The target is a DUF86 domain-containing protein from Leptospira, or possibly one domain of it. The binding site is mostly helical, running from Val5 to Gln24 and from Ser61 to Leu69, with Met1, Asp2 and Pro59 in neighbouring loops.

Target sequence: MDNKVQYLNQIIEIIDTKVTTFKQNKSRMHTTNYTAEKQVLTRTIEDAIKLAEDIKPVPFSLISDLKALIKQL

The binder is an antibody Fv.

Starting design: VH: QVQLVESGPGLVQPSQSLSITCTVSGFGLLLTFIHWVRQSPGKGLEWLGVIKANGNTAYNAAFISRLSITKDNSKSQVFFKMNSLQPNDTAVYYCDRKRYLPGDPDYWGQGTLVTVSA VL: DVLMTQSPLSLPVSLGDQASISCRSSQTLLHSDGNNYLEWYLQKPGQSPKLLIYKGSNRIYGVPDRFSGSGSGTDFTLKISRVEAEDLGVYYCFQALHTPLTFGGGTKLEIK

The predicted pose of the binder on its target:
Amino acid sequence: MDNKVQYLNQIIEIIDTKVTTFKQNKSRMHTTNYTAEKQVLTRTIEDAIKLAEDIKPVPFSLISDLKALIKQL
Amino acid sequence: QVQLVESGPGLVQPSQSLSITCTVSGFGLLLTFIHWVRQSPGKGLEWLGVIKANGNTAYNAAFISRLSITKDNSKSQVFFKMNSLQPNDTAVYYCDRKRYLPGDPDYWGQGTLVTVSA
Amino acid sequence: DVLMTQSPLSLPVSLGDQASISCRSSQTLLHSDGNNYLEWYLQKPGQSPKLLIYKGSNRIYGVPDRFSGSGSGTDFTLKISRVEAEDLGVYYCFQALHTPLTFGGGTKLEIK
């Protein structure tokens, strides 16, 4: 059992859901709320990237897609 | 709570197109791979293709000339379209969620039967 | 395409028996990363397939330890140490290395 993989899969699912909701609501947010939520999501995604970099073999396609999500925020 | 549901036409005339919608809930499509598989008595289980998290696709070469998989992440829907159906395309069609990292259970829809009249 | 050959086609058992299912691929499934990209699925009557084993021998979370996968390269085996009624159905091997990804023909595990 690889608890890191299981934990990372859970985090990935949370990120997916939160980014999806963020993108849907983005145009209706006040600027301050947008900036605050973007910062939280960016940090969460960066933490997921660090976890993924510790997986063997390194899941480069996952890391690439996570980095691309940050750019879409 | 993870669920996939295929919605298709049931009956298709020869040479017509097939459209199936896979609607997902309990997970998002931004970081998820959706595979398409069909099952028939004559050919068993056949892998048809995949749409990756980033929207890129890979298709089984036998189907690539007539198959298109697309998705709408905000609607939680994946769209399967196959042209020029013939009677031997009669099968149950499934969508199937795969994560980047294995170890957790996969999830399949219940499947939708597509019958191409002879 | 990679041909996946399973044997036997039908495997009648009594509950509590050991069952052994063979899968052979026409090309090696051993990747340069050291992993065998071979999966095992169970399809119970009226249900969709469910993944049991990935990378030849790794159980999916929640799969009972009476299921074990073994083998490497082109020859793989799934064993069930003590068959229970919930294990009945059709078992498929699947290769996830070579496009197009391909399934075996299935092995039906059924009661004598």

H: and L: mark the binder's heavy and light chains, and residues without a prefix belong to the target. Numbering is sequential along each chain. Each mutant is made from, and compared with, the current lead, which at first is the starting design. All structures and binding effects here are predicted by computation, and none has been measured.

## Mutant 1

What happens when CDR-H1 changes H:Leu31 to Lys and H:Thr32 to His?

The modelled interaction gets weaker. H:Leu31 sits against Ile12, Ile15, Asp16, Leu66 and Leu69 and hydrogen-bonds to Asp16 through its backbone, while H:Thr32 only grazes Asp16. Neither replacement keeps a steady contact, and the binder shifts its pose. A charged lysine probably suits this largely hydrophobic patch poorly, though histidine may contribute.

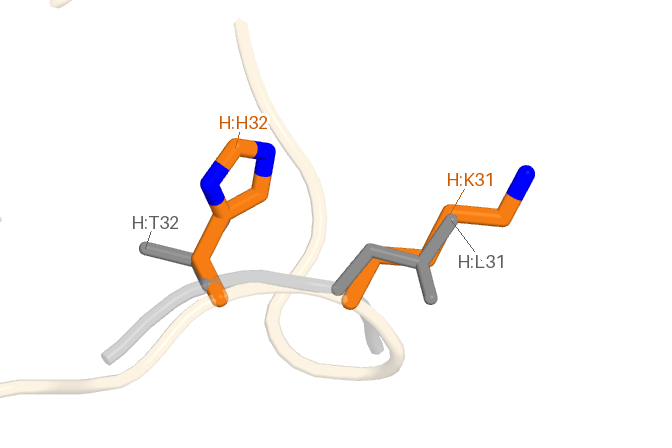
H:Leu31 to Lys and H:Thr32 to His, with the old binder laid onto the new pose, old side chains gray, new ones orange, and no target residues (blue elsewhere) near enough to draw. Each close-up shows one of several predicted models, with close polar atoms joined by dashes; the text counts only contacts that most of the models share.

## Mutant 2

What follows from H:Gly103 to Gln in CDR-H3 and L:Ala96 to Thr in CDR-L3?

The modelled interaction gets stronger, and this becomes the current lead. Glutamine brushes Asp2 and Val5, where glycine has no steady contact, and L:96 stays off the target. Meanwhile H:Leu30 loses Thr20 and H:Leu101 loses Leu62. The added reach may help, but neither mutation is tested alone.

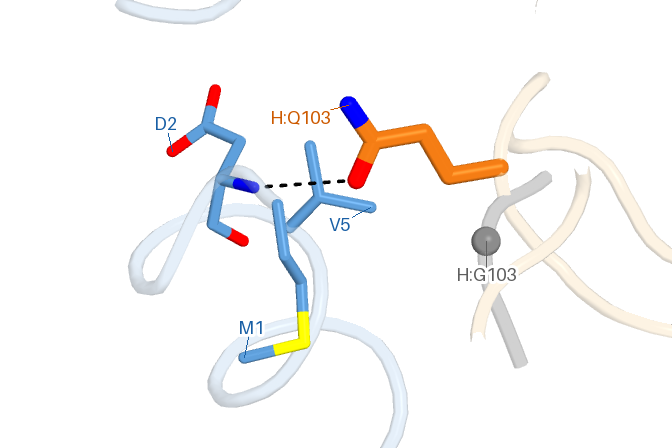
H:Gly103 to Gln, with Met1, Asp2 and Val5.

## Mutant 3

How does the design respond to H:Leu29 to Glu in CDR-H1 and H:Arg99 to Asn in CDR-H3?

The modelled interaction is far weaker, with no reliable pose. In the lead, H:Leu29 skims Asp16, and H:Arg99 rests on Asn9 and hydrogen-bonds to its backbone. Glutamate could repel Asp16, while asparagine lacks arginine's length and charge.

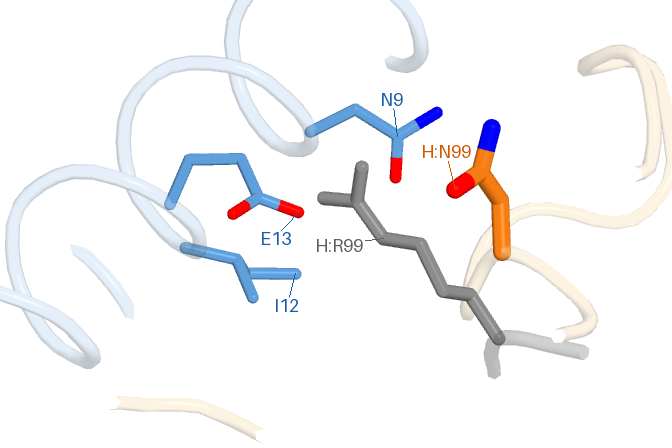
H:Arg99 to Asn, laid onto the lead's pose, with Asn9, Ile12 and Glu13.

## Mutant 4

What if H:Leu31 to Lys is paired with H:Asp104 to Tyr in CDR-H3?

The modelled interaction weakens sharply, and the binder cannot be placed with confidence. Lysine again replaces the leucine in the hydrophobic patch, and bulky tyrosine replaces an aspartate that hydrogen-bonds to Asn9. The repeated mutation casts suspicion on lysine without clearing tyrosine.

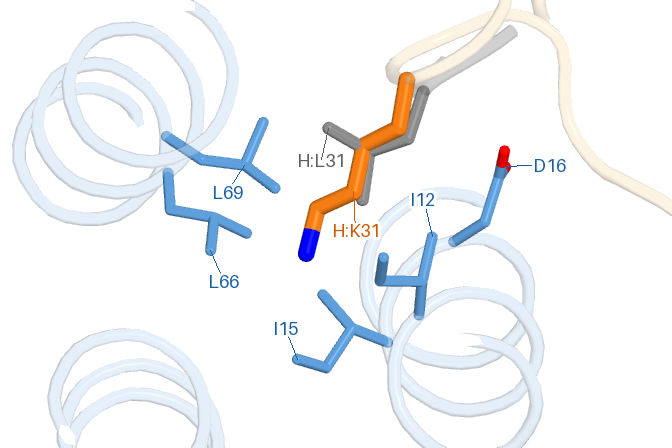
H:Leu31 to Lys, laid onto the lead's pose, with Ile12, Ile15, Asp16, Leu66 and Leu69.

## Mutant 5

What do H:Arg99 to Asn and H:Asp104 to Asn do together?

They make the modelled interaction much weaker. Both original residues hydrogen-bond to Asn9. Afterwards H:Asn99 only grazes it, and H:Asn104 lightly touches Met1, Val5 and Asn9. Asparagine can form hydrogen bonds, but here it apparently lacks the right reach or geometry.

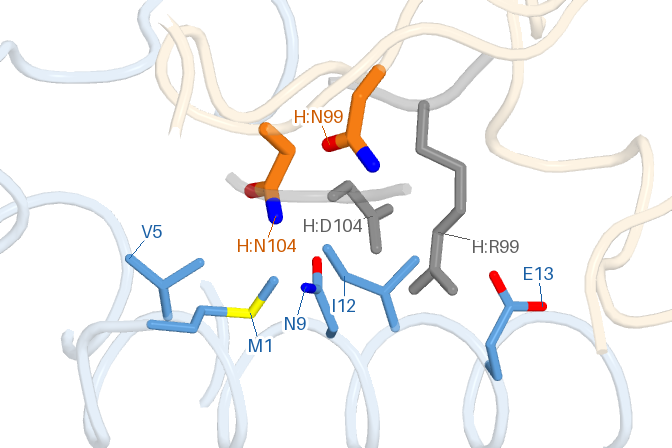
H:Arg99 to Asn and H:Asp104 to Asn, with Met1, Val5, Asn9, Ile12 and Glu13.

## Mutant 6

What comes of H:Leu30 to Ile in CDR-H1 with H:Arg99 to Gly?

A far weaker modelled interaction results, with an uncertain pose. H:Leu30 lies against Asp16, Val19 and Leu69, its backbone hydrogen-bonded to Asp16. Isoleucine branches nearer the backbone and may fit differently, while glycine removes the side chain that rests on Asn9.

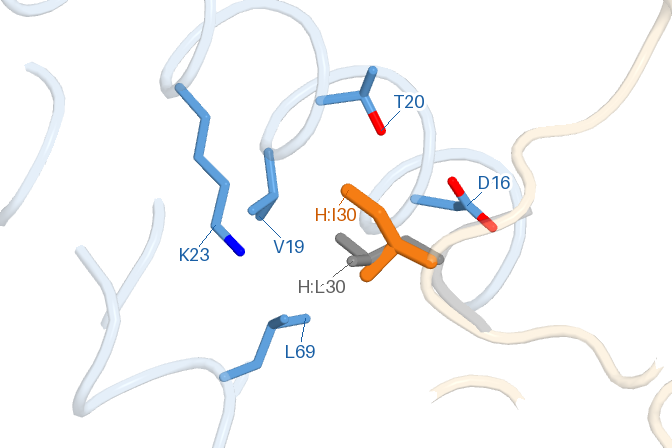
H:Leu30 to Ile, laid onto the lead's pose, with Asp16, Val19, Thr20, Lys23 and Leu69.

## Mutant 7

How does CDR-H1 fare with H:Phe27 to Asp and H:Gly28 to Asp?

The modelled interaction gets much weaker, and no dependable pose emerges. Both original residues brush Glu13, and H:Gly28 also brushes Asp16. Adding negative charge beside these acids plausibly causes repulsion, and losing glycine may strain the loop.

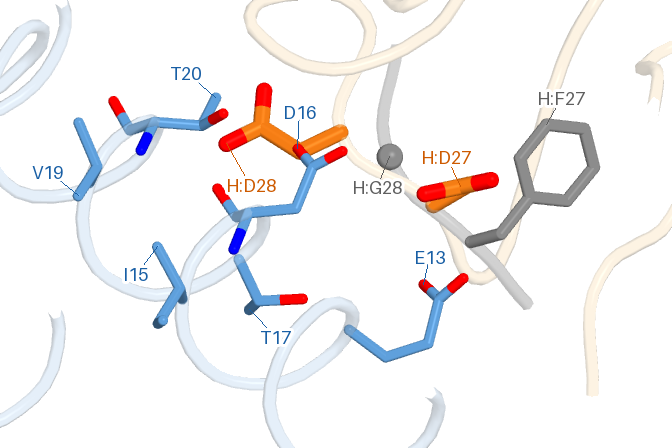
H:Phe27 to Asp and H:Gly28 to Asp, laid onto the lead's pose, with Glu13, Ile15, Asp16, Thr17, Val19 and Thr20.

## Mutant 8

What about H:Gly28 to Ser with H:Leu30 to Ile?

The modelled interaction is far weaker, and the pose is unresolved. No charge is added, so shape is the likelier cause. Serine may crowd glycine's place beside Glu13 and Asp16, or isoleucine may fail to match leucine's fit against Val19 and Leu69.

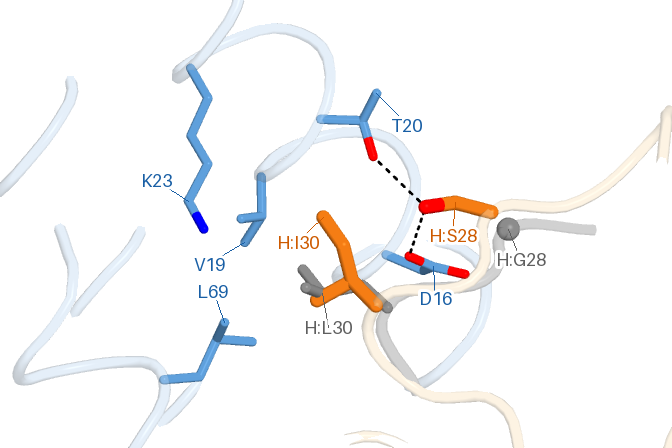
H:Gly28 to Ser and H:Leu30 to Ile, with Asp16, Val19, Thr20, Lys23 and Leu69.

## Mutant 9

What is the effect of H:Ala53 to Gly in CDR-H2 and L:Ile60 to Val in CDR-L2?

The modelled interaction strengthens, making this the current lead. H:53 gives up a faint contact with Asp65, L:60 remains off the target, and H:Leu101 regains Leu62. The smaller side chains may let the loops settle differently, but the contacts offer little explanation.

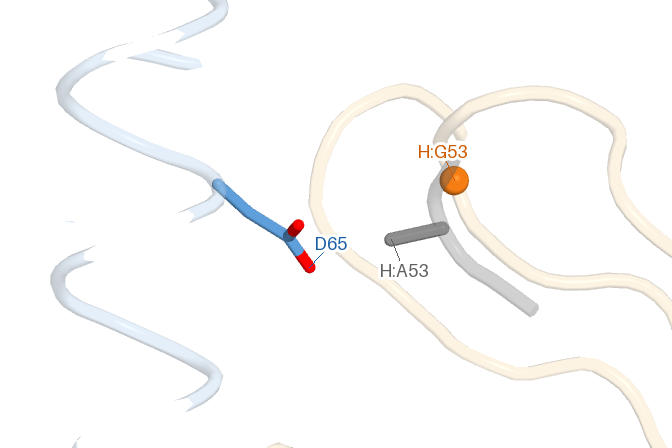
H:Ala53 to Gly, with Asp65.

## Mutant 10

Where do H:Leu29 to Ile and H:Tyr100 to Val in CDR-H3 leave the design?

They leave the modelled interaction far weaker, without a trustworthy pose. H:Leu29 only skims Asp16, whereas H:Tyr100 covers Ser61, Leu62 and Asp65 and hydrogen-bonds to Asp65. Valine has neither the ring nor the hydroxyl, making it the likelier cause.

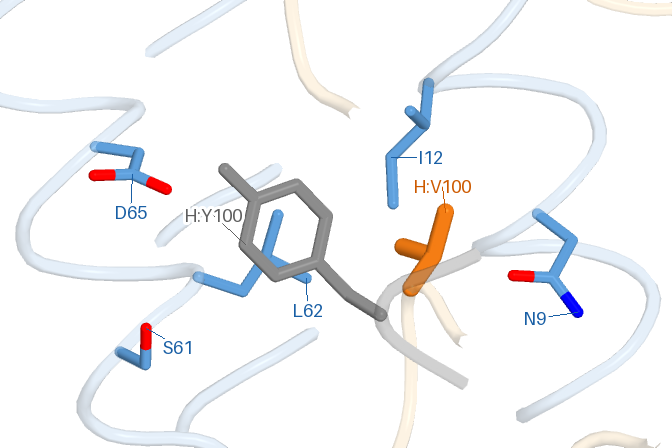
H:Tyr100 to Val, with Asn9, Ile12, Ser61, Leu62 and Asp65.

## Mutant 11

What changes with H:Phe27 to Tyr and H:Leu29 to Val?

The modelled interaction stays about the same, so the lead is kept. Tyrosine extends a light touch on Glu13 to Asp16 and Thr17, and the H:Val29 backbone hydrogen-bonds to Asp16. H:Arg97 and H:Arg99 gain salt bridges to Glu13, and the H:Ser74 backbone bonds to Gln24. However, H:Arg99 leaves Asn9 and H:Gly28 loses its backbone bond to Glu13. Gains and losses seem to cancel.

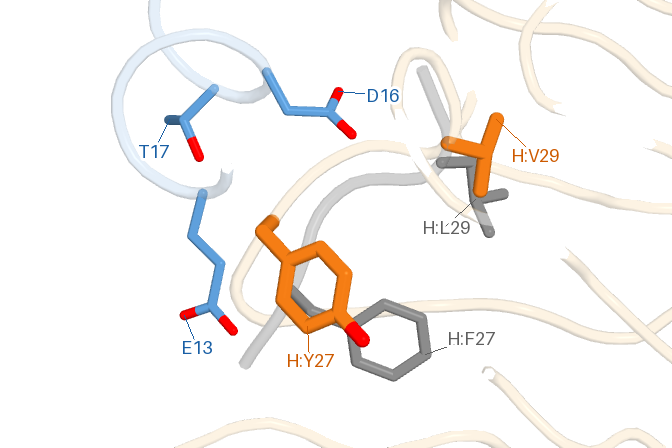
H:Phe27 to Tyr and H:Leu29 to Val, with Glu13, Asp16 and Thr17.

## Mutant 12

How do H:Ala58 to Asp in CDR-H2 and H:Asp104 to Leu compare with the lead?

The modelled interaction is essentially unchanged, and the lead stays. H:58 has no steady target contact either way. Leucine trades aspartate's hydrogen bond to Asn9 for packing against Val5 and Asn9, suggesting that the bond is replaceable. H:Arg99 loses Asn9, while H:Arg97 gains a salt bridge to Glu13.

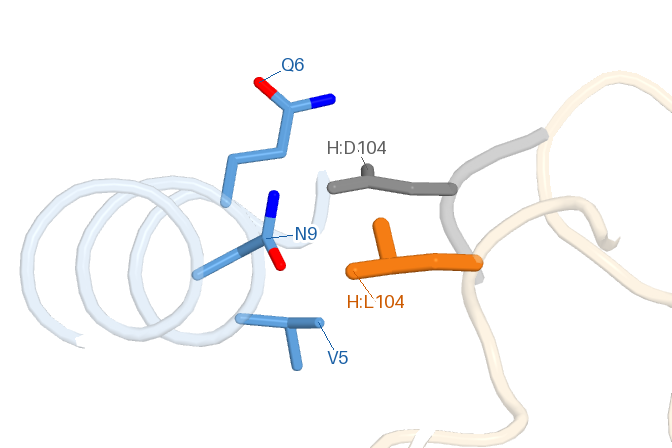
H:Asp104 to Leu, with Val5, Gln6 and Asn9.

## Mutant 13

What results from H:Leu30 to Gly and H:Asp104 to Asn?

The modelled interaction becomes much weaker, and the placement is unreliable. Glycine removes the side chain lying against Val19 and Leu69 and may loosen the backbone that bonds to Asp16. Since H:104 tolerates leucine, H:30 is the stronger suspect, although asparagine is not cleared.

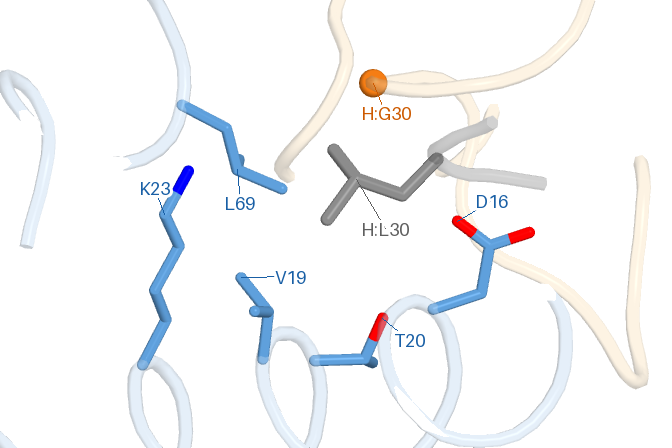
H:Leu30 to Gly, with Asp16, Val19, Thr20, Lys23 and Leu69.

## Mutant 14

What happens with H:Lys52 to Glu in CDR-H2 and L:Asn35 to Thr in CDR-L1?

The modelled interaction gets stronger, and this mutant takes over as the current lead. Neither position steadily touches the target before or after, and H:Asp104 loses its hydrogen bond to Asn9. The contacts do not explain the gain.

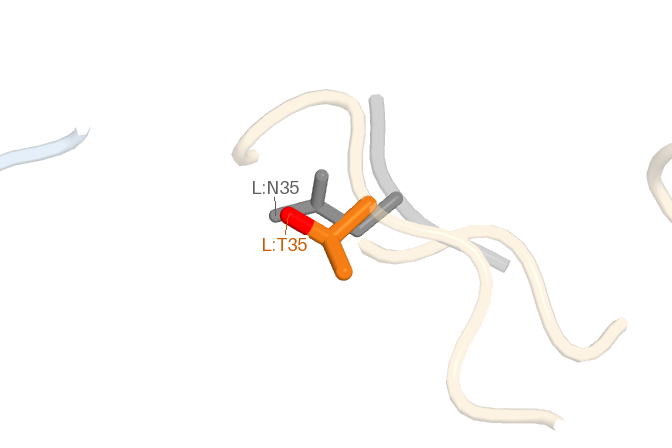
L:Asn35 to Thr, with no target residue near enough to draw.

## Mutant 15

How does the design fare with H:Phe27 to Leu and H:Tyr100 to Asn?

Its modelled interaction is far weaker. H:Leu27 sits more firmly on Glu13 than phenylalanine does. H:Asn100 keeps the Asp65 hydrogen bond and the Leu62 contact, but no longer packs against Ser61 or Asp65. Despite some new contacts, including a salt bridge from H:Arg99 to Glu13, H:Leu31 loses Ile15 and its Asp16 hydrogen bond, and H:Leu101 loses Val5. Tyrosine's broad ring may help seat both loops, though H:Leu27 could share responsibility.

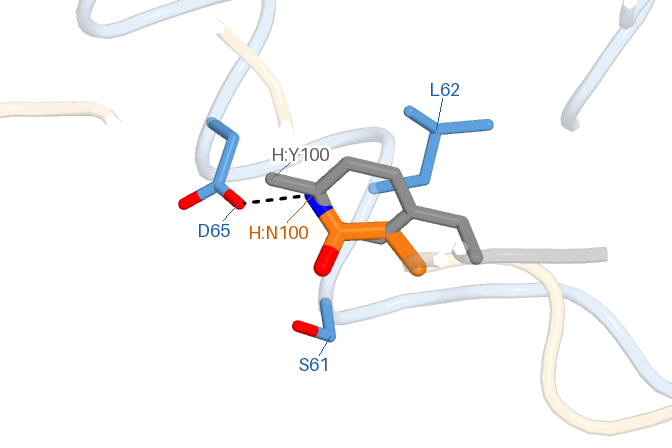
H:Tyr100 to Asn, with Ser61, Leu62 and Asp65.

## The final design

Mutant 14 is the best overall, carrying the mutations of mutants 2, 9 and 14. Its modelled interaction is far stronger than the starting design's, and its interface is predicted with confidence.

Final design: VH: QVQLVESGPGLVQPSQSLSITCTVSGFGLLLTFIHWVRQSPGKGLEWLGVIEGNGNTAYNAAFISRLSITKDNSKSQVFFKMNSLQPNDTAVYYCDRKRYLPQDPDYWGQGTLVTVSA VL: DVLMTQSPLSLPVSLGDQASISCRSSQTLLHSDGTNYLEWYLQKPGQSPKLLIYKGSNRVYGVPDRFSGSGSGTDFTLKISRVEAEDLGVYYCFQTLHTPLTFGGGTKLEIK

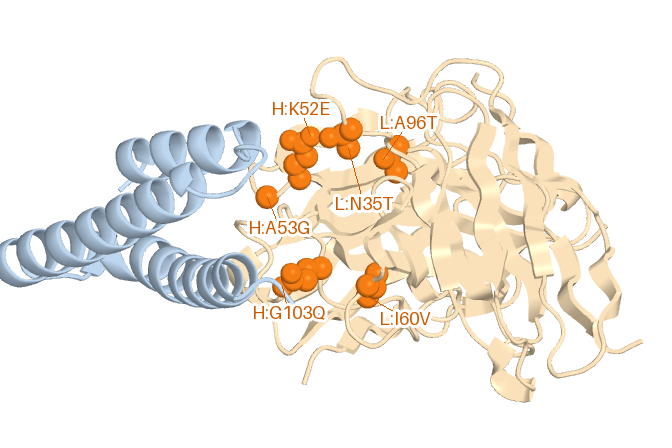
The final complex, with the target pale blue, the binder pale orange, and side chains that differ from the start as orange spheres.

## What this target wants

Because every mutant pairs its changes, preferences at single positions are inferences. In CDR-H1, the predictions favor leucines at H:30 and H:31, covering Ile12, Ile15, Val19, Leu66 and Leu69 while their backbones bond to Asp16. They also favor glycine at H:28, whose backbone bonds to Glu13.

In CDR-H3, they favor a long, positive arginine at H:99 near Asn9 and Glu13, and tyrosine at H:100 across Ser61, Leu62 and Asp65. H:Leu101, never varied, provides hydrophobic contact with Val5, Leu8 and Pro59. In the final model, H:Gln103 packs against Met1, Asp2 and Val5 and hydrogen-bonds to the Asp2 backbone. L:Tyr61 on Met1 and framework H:Ser74 on Gln24 complete the edges.

There is some latitude for tyrosine at H:27, valine at H:29 and leucine at H:104. The predictions argue against lysine in the hydrophobic patch, acids in CDR-H1 beside Glu13 and Asp16, reshaping H:28 or H:30, and shortening H:99 or H:100.